The site on this restriction endonuclease posed a problem of mixed chemistry: hydrophobic side chains on its helices lay among basic residues, glutamines and polar loops. A binder had to cover the greasy surface without stranding the polar groups away from water. The starting point was a helical minibinder of 69 residues.

Target sequence: MKGDQFEHFLAGLMRAKGYDVELTPYVGDYGADLVLKERGKKIVVQAKRYQSSVGVKAVQEIIPAMNVYGADEAWVVTNSYFTKQALTLAKANRVKMVDRPLLKKWVQSVQSK

Starting binder: NEEEIKEDLEELKELFEDFIQLLDLLIDTLKDTPPGDIERKRRIVRFFMPQFRRIIRNAINVIRRLKSQ

All structures and binding effects described here were computed, so experiments might show something different.

The first mutant combined Phe47Tyr, Gln51Met and Arg54Glu in the binder's second helix. Phe47 had rested against target Phe9, Gly12, Leu13 and Val110, Gln51 against target Phe9, and Arg54 against target Gln5 and His8. For these replacements, the predicted binding verdict was strongly unfavorable. Tyr47 hydrogen-bonded to the backbone of target Gly12 and Leu13, Met51 reached target His8, and Glu54 almost left the interface. Burying a hydroxyl may have cost more than its bonds repaid, although the charge reversal could also have contributed.

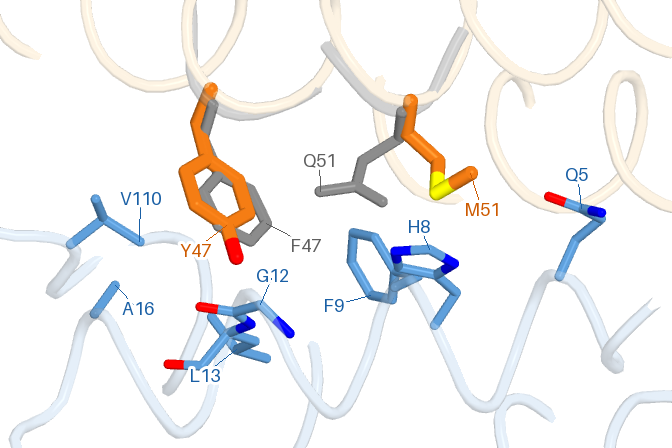
Phe47Tyr and Gln51Met near target His8, Phe9, Gly12 and Leu13, with old side chains gray, new ones orange and target residues blue. These views use one predicted model apiece and draw its polar contacts as dashes; the discussion ignores those that don't recur across predictions.

Next came Glu14Asp, Gln21Glu, Arg40Lys and Asn58Leu. In the first helix, Glu14 had formed a salt bridge with target Arg49 and Gln21 had touched target Tyr50. In the second, Arg40 had bonded to the backbone of target Gln108 and Asn58 had grazed target Gln5. Predicted binding was on par with that of the running best, still the starting design. Glu21 took over the salt bridge that Asp14 gave up, plausibly an even trade, while Lys40 and Leu58 made only marginal contact.

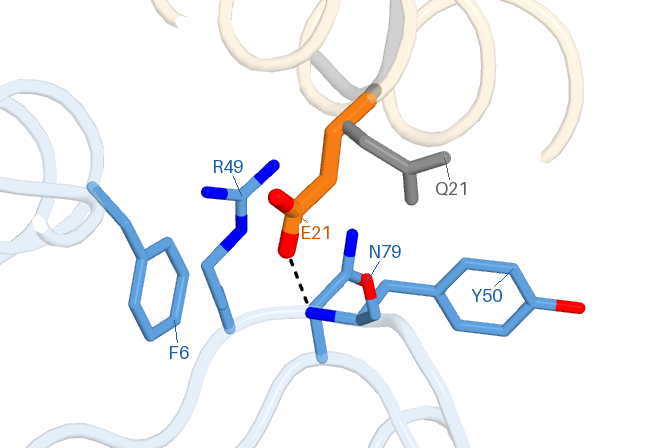
Gln21Glu beside target Arg49 and Tyr50.

Gln21Ile, Asp24Glu and Thr33Asn replaced, respectively, a contact with target Tyr50, a salt bridge to target Arg100 and a hydrogen bond from the binder's loop to target Gln108. The modelled interaction kept the strength of the running best. Ile21 leaned on target Arg49, Glu24 retained only a backbone hydrogen bond, and Asn33 nearly lost contact. New bonds elsewhere, including one from binder Thr29 to target Gln108, may have compensated.

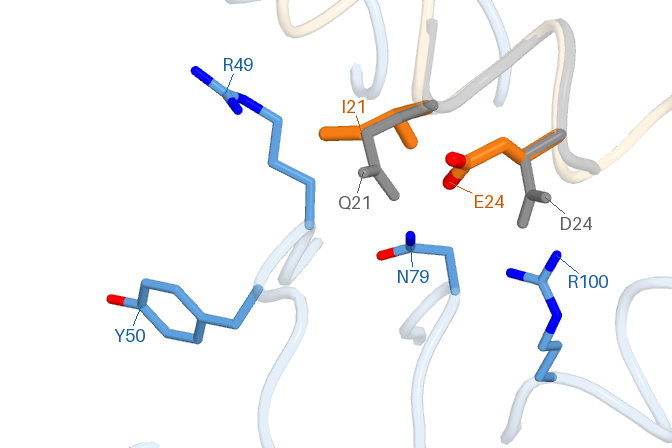
Gln21Ile and Asp24Glu near target Arg49, Tyr50 and Arg100.

Asp32Ser and Arg54Trp changed an acid paired with target Lys104 and an arginine hydrogen-bonded to target Gln5. The computed verdict on binding was unfavorable. Ser32 held the lysine through a hydrogen bond, and Trp54 lay against target Gln5 and His8 without one. Losing either the charge pair or the arginine's polar contact could explain the decline.

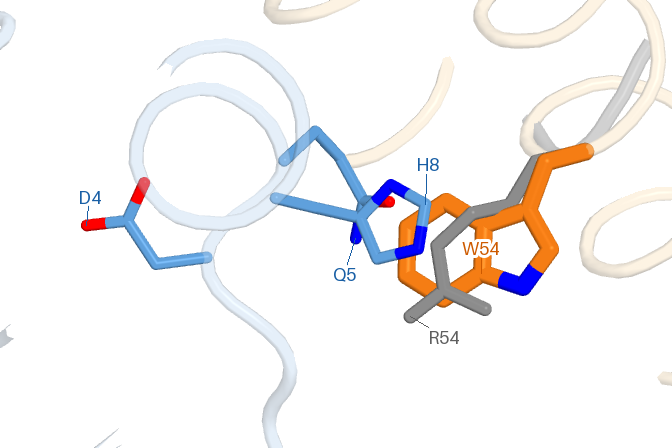
Arg54Trp beside target Asp4, Gln5 and His8.

Another mutant carried Glu14Asp, Leu22Asn, Leu25Arg and Gln51Phe. Glu14 had paired with target Arg49, and the other three had touched target Phe9, with Leu25 also reaching target Asn79 and Lys104. Binding was predicted to be far worse than that of the running best. The binder could not be placed reliably, so its new contacts were unknown. Polar replacements for both leucines probably spoiled the hydrophobic cover over the target's ring.

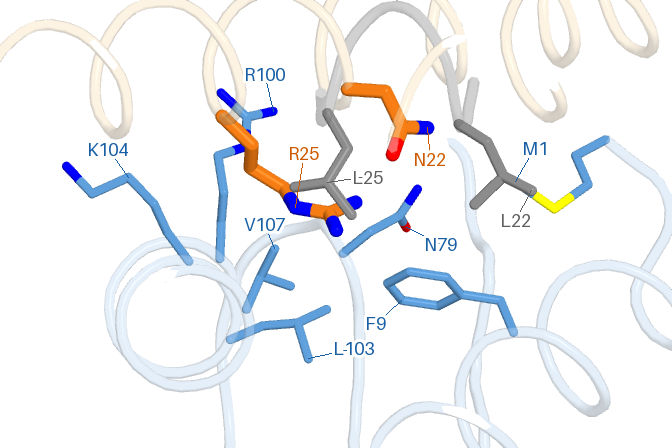
Leu25Arg and Leu22Asn near target Phe9, Asn79 and Lys104.

Glu14Val, Asp28Lys, Arg43Ile and Ile55Ala were tried together. Glu14 had bridged to target Arg49 and Asp28 to target Arg100 and Lys104, while Arg43 had met the target loop from Val110 to Ser112 and Ile55 had touched target Gln5. The predicted interaction lost much of its strength against the running best. No dependable arrangement emerged, but removing two acids and pointing a lysine at basic residues likely upset the charge match.

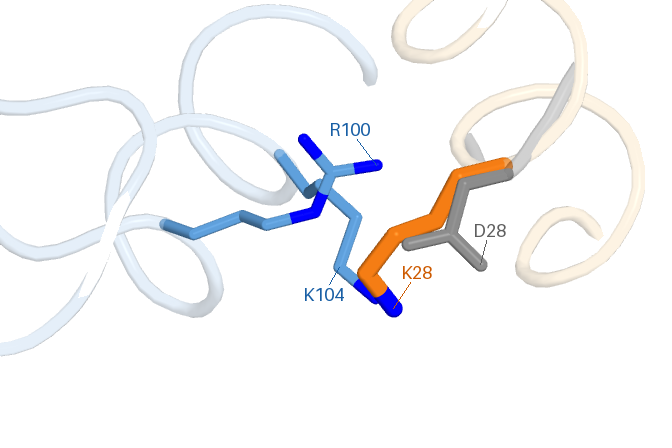
Asp28Lys, laid onto the earlier design's pose, near target Arg100 and Lys104.

Gln51Tyr and Arg54Gln altered the glutamine beside target Phe9 and the arginine that met target Gln5 and His8. For this pair, the predicted binding verdict was favorable, and both replacements entered the running best. Tyr51 lay against target His8 as well as Phe9, whereas Gln54 only brushed target Gln5. Broader aromatic packing was a plausible cause, though neither replacement was tested alone.

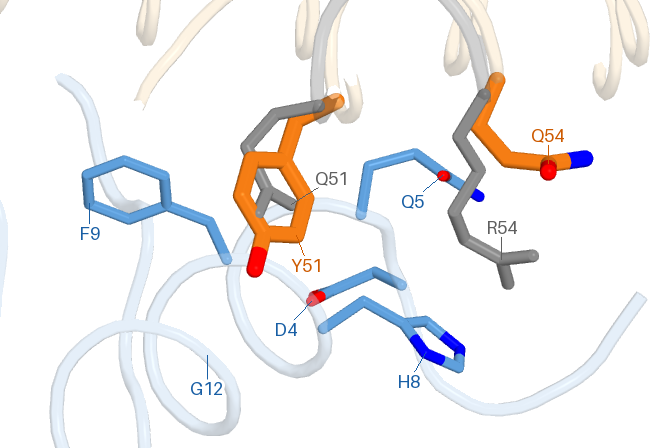
Gln51Tyr and Arg54Gln near target Gln5, His8 and Phe9.

On that background came Glu17Gln, Leu22Gln, Leu25Tyr and Arg46Ala. Both leucines had touched target Phe9, with Leu25 also against target Asn79 and Leu103, whereas Glu17 and Arg46 had merely skimmed target Arg49 and Lys113. Computed binding was far worse than that of the running best, and the complex was too uncertain to read. A polar amide and a bulky phenol presumably fitted poorly in the space the leucines had filled.

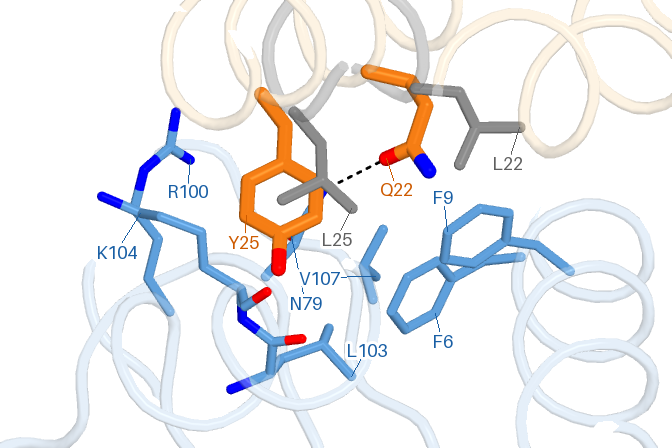
Leu25Tyr and Leu22Gln near target Phe9, Asn79 and Leu103.

Asp18Asn and Phe48Leu changed a first-helix acid paired with target Arg49 and a second-helix ring touching target Phe9 and Val107. The modelled interaction lost strength against the running best. Asn18 exchanged the salt bridge for a hydrogen bond, Leu48 fell short of target Val107, and binder Asp24 lost its bridge to target Arg100. The smaller leucine may have left a gap, but its effect could not be separated from the lost charge pairs.

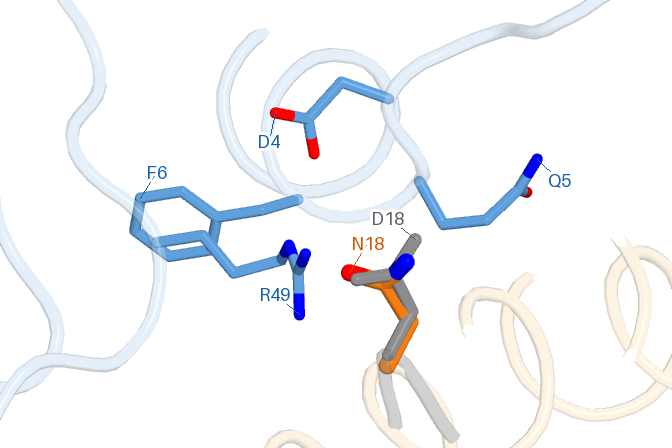
Asp18Asn beside target Gln5 and Arg49.

Glu11Gln, Leu22Ala, Leu25Asp and Ile55Phe followed. Glu11 had lacked a steady partner, the leucines had covered target Phe9, and Ile55 had rested on target Gln5. The computed binding verdict was strongly unfavorable. No trustworthy placement was found. Shrinking one leucine and putting a charge in place of the other would be expected to open a cavity and make burial costly.

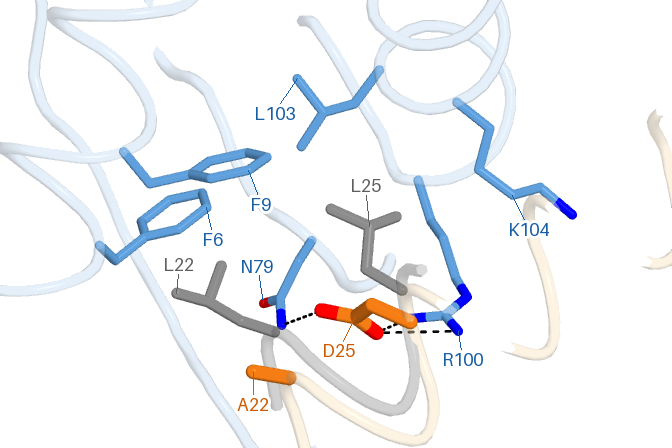
Leu25Asp and Leu22Ala near target Phe6, Phe9 and Leu103.

The next mutant held Glu11Met, Leu25Ile, Tyr51Phe and Ile55Val. Glu11 had been free of the target, Leu25 had spanned target Phe9, Asn79 and Leu103, Tyr51 had met target His8 and Phe9, and Ile55 target Gln5. Predicted binding was worse than that of the running best. Met11 stayed free and Phe51 and Val55 kept the same partners, but Ile25 retained only target Asn79. This suggested that shape mattered at position 25, since isoleucine is as greasy as leucine but branches closer to the backbone.

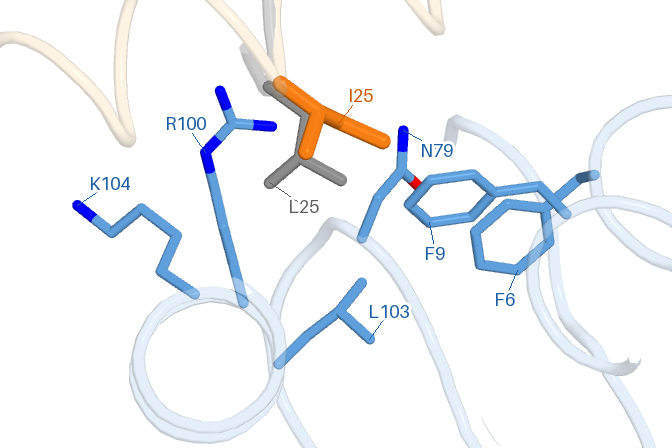
Leu25Ile near target Phe9, Asn79 and Leu103.

Glu14Asp and Tyr51Phe replaced an acid that by now scarcely reached target Arg49 and the ring against target His8 and Phe9. The computed interaction kept the strength of the running best, and neither replacement was retained. Asp14 formed a salt bridge with target Arg49, and Phe51 preserved the ring contacts. The tyrosine hydroxyl thus seemed dispensable, making Tyr51Phe a less likely cause of the previous mutant's decline.

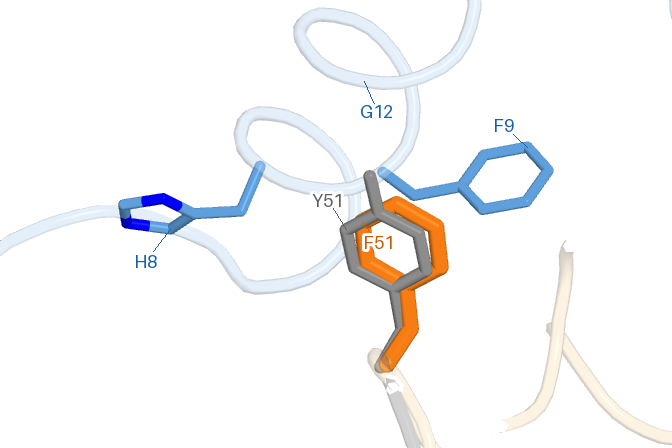
Tyr51Phe beside target His8, Phe9 and Gly12.

Phe16Ile, Asp18Gln and Gln21Glu all lay in the first helix. Phe16 had made no lasting target contact, Asp18 had met target Gln5 and Arg49, and Gln21 had shared a backbone hydrogen bond with target Asn79. The predicted verdict on binding was favorable, and all three were carried forward. Gln18 bonded to the backbone of target Gln5, and both Glu21 and binder Glu14 bridged to target Arg49, although binder Asp28 lost its bridge to target Lys104. The rearranged polar network may have suited the target's arginine better, but an indirect effect of Ile16 remained possible.

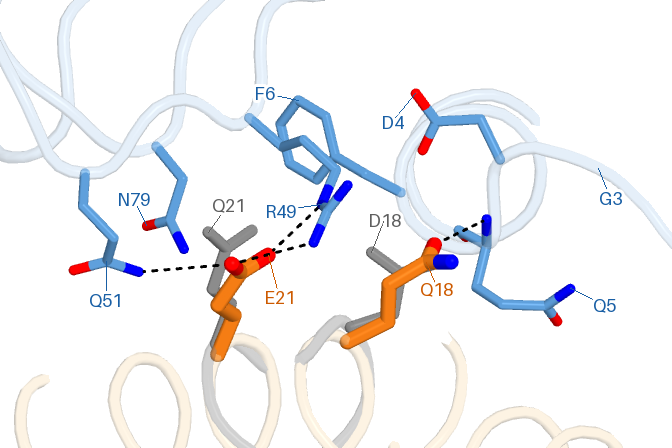
Asp18Gln and Gln21Glu near target Gln5, Arg49 and Asn79.

Thr29Leu, Arg40Tyr and Ile55Gln came next. Thr29 had touched target Val107 and Gln108, Arg40 had bonded to the latter's backbone, and Ile55 had lain against target Gln5. Modelled binding was worse than that of the running best. Yet Leu29 added target Lys104, Tyr40 kept the bond while spreading onto target Gln111 and Ser112, and Gln55 kept its partner. These contacts did not explain the decline, though losses elsewhere, including binder Leu25 against target Leu103, hinted that the added bulk had shifted the fit.

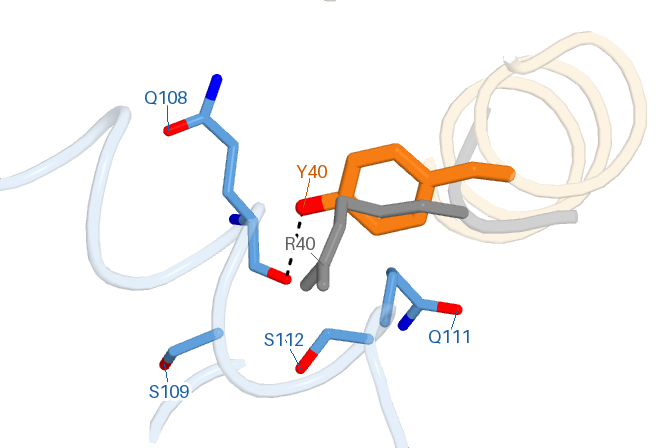
Arg40Tyr beside target Gln108, Gln111 and Ser112.

Leu22Arg, Leu25Val, Phe47Lys and Ile55Lys changed three residues gathered around target Phe9 and one beside target Gln5. The predicted interaction lost a great deal of strength against the running best. Its geometry was unreliable, but positive charges on the binder's hydrophobic face were probably expensive to bury against an already basic site.

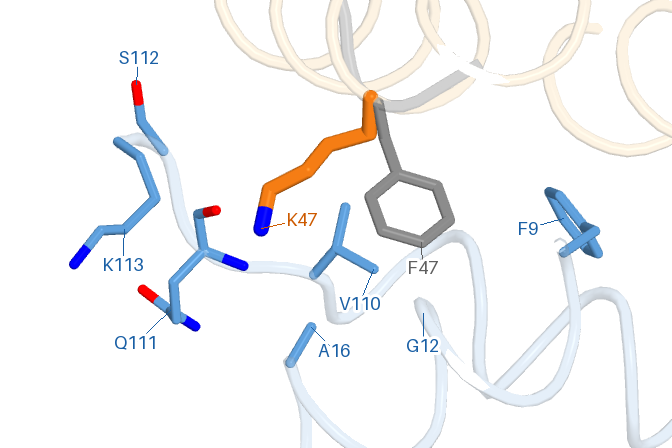
Phe47Lys, laid onto the earlier design's pose, near target Phe9, Gly12 and Val110.

Glu7Arg, Glu14Asp, Ile56Val and Ala59Met made up another mutant. Of the old residues, only Glu14 had held a steady target contact, its salt bridge to target Arg49. The computed binding verdict was favorable, and all four joined the running best. Asp14 kept the bridge, the others stayed off the target, and binder Leu25 gained contact with target Arg100. The contacts offered little explanation, and Glu14Asp had earlier appeared in neutral mutants, so no single replacement could be credited.

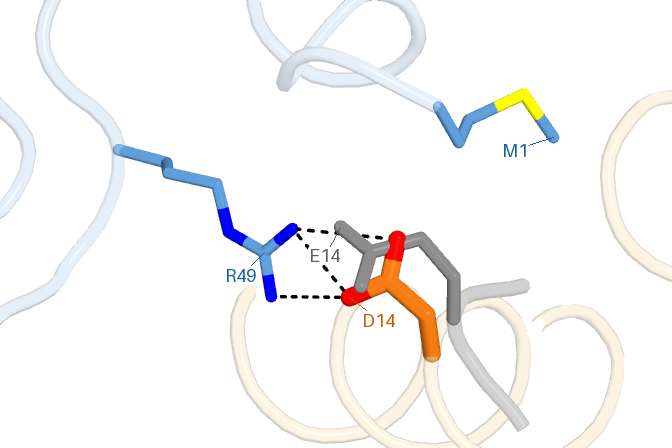
Glu14Asp near target Met1 and Arg49.

That mutant was the best overall, with a confidently modelled interface and predicted binding far better than the start. It carried Glu7Arg, Glu14Asp, Phe16Ile, Asp18Gln, Gln21Glu, Gln51Tyr, Arg54Gln, Ile56Val and Ala59Met.

Final binder: NEEEIKRDLEELKDLIEQFIELLDLLIDTLKDTPPGDIERKRRIVRFFMPYFRQIVRNMINVIRRLKSQ

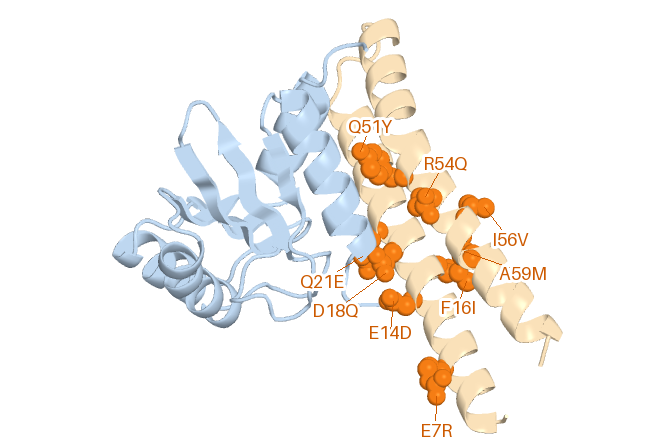
The whole final complex, with the target pale blue, the binder pale orange and side chains that differ from the start as orange spheres.

The predictions favored a closely fitted hydrophobic cover over target Phe9, built from binder Leu22, Leu25, Phe47 and Phe48, with tyrosine or phenylalanine at position 51 also meeting target His8. Every mutant that altered position 22, 25, 47 or 48 was predicted to bind worse, though always alongside other replacements. Around that center they favored acids facing the target's bases: binder positions 14 and 21 toward target Arg49, 28 toward target Arg100 and 32 toward target Lys104, with a glutamine at 18 reaching the backbone of target Gln5. Individual salt bridges appeared tradable, and extra contacts at the edge did not guarantee a gain. The changes to avoid, on these predictions, were polar, charged or reshaped side chains in place of the central leucines and phenylalanines, and positive charge aimed at the target's basic rim.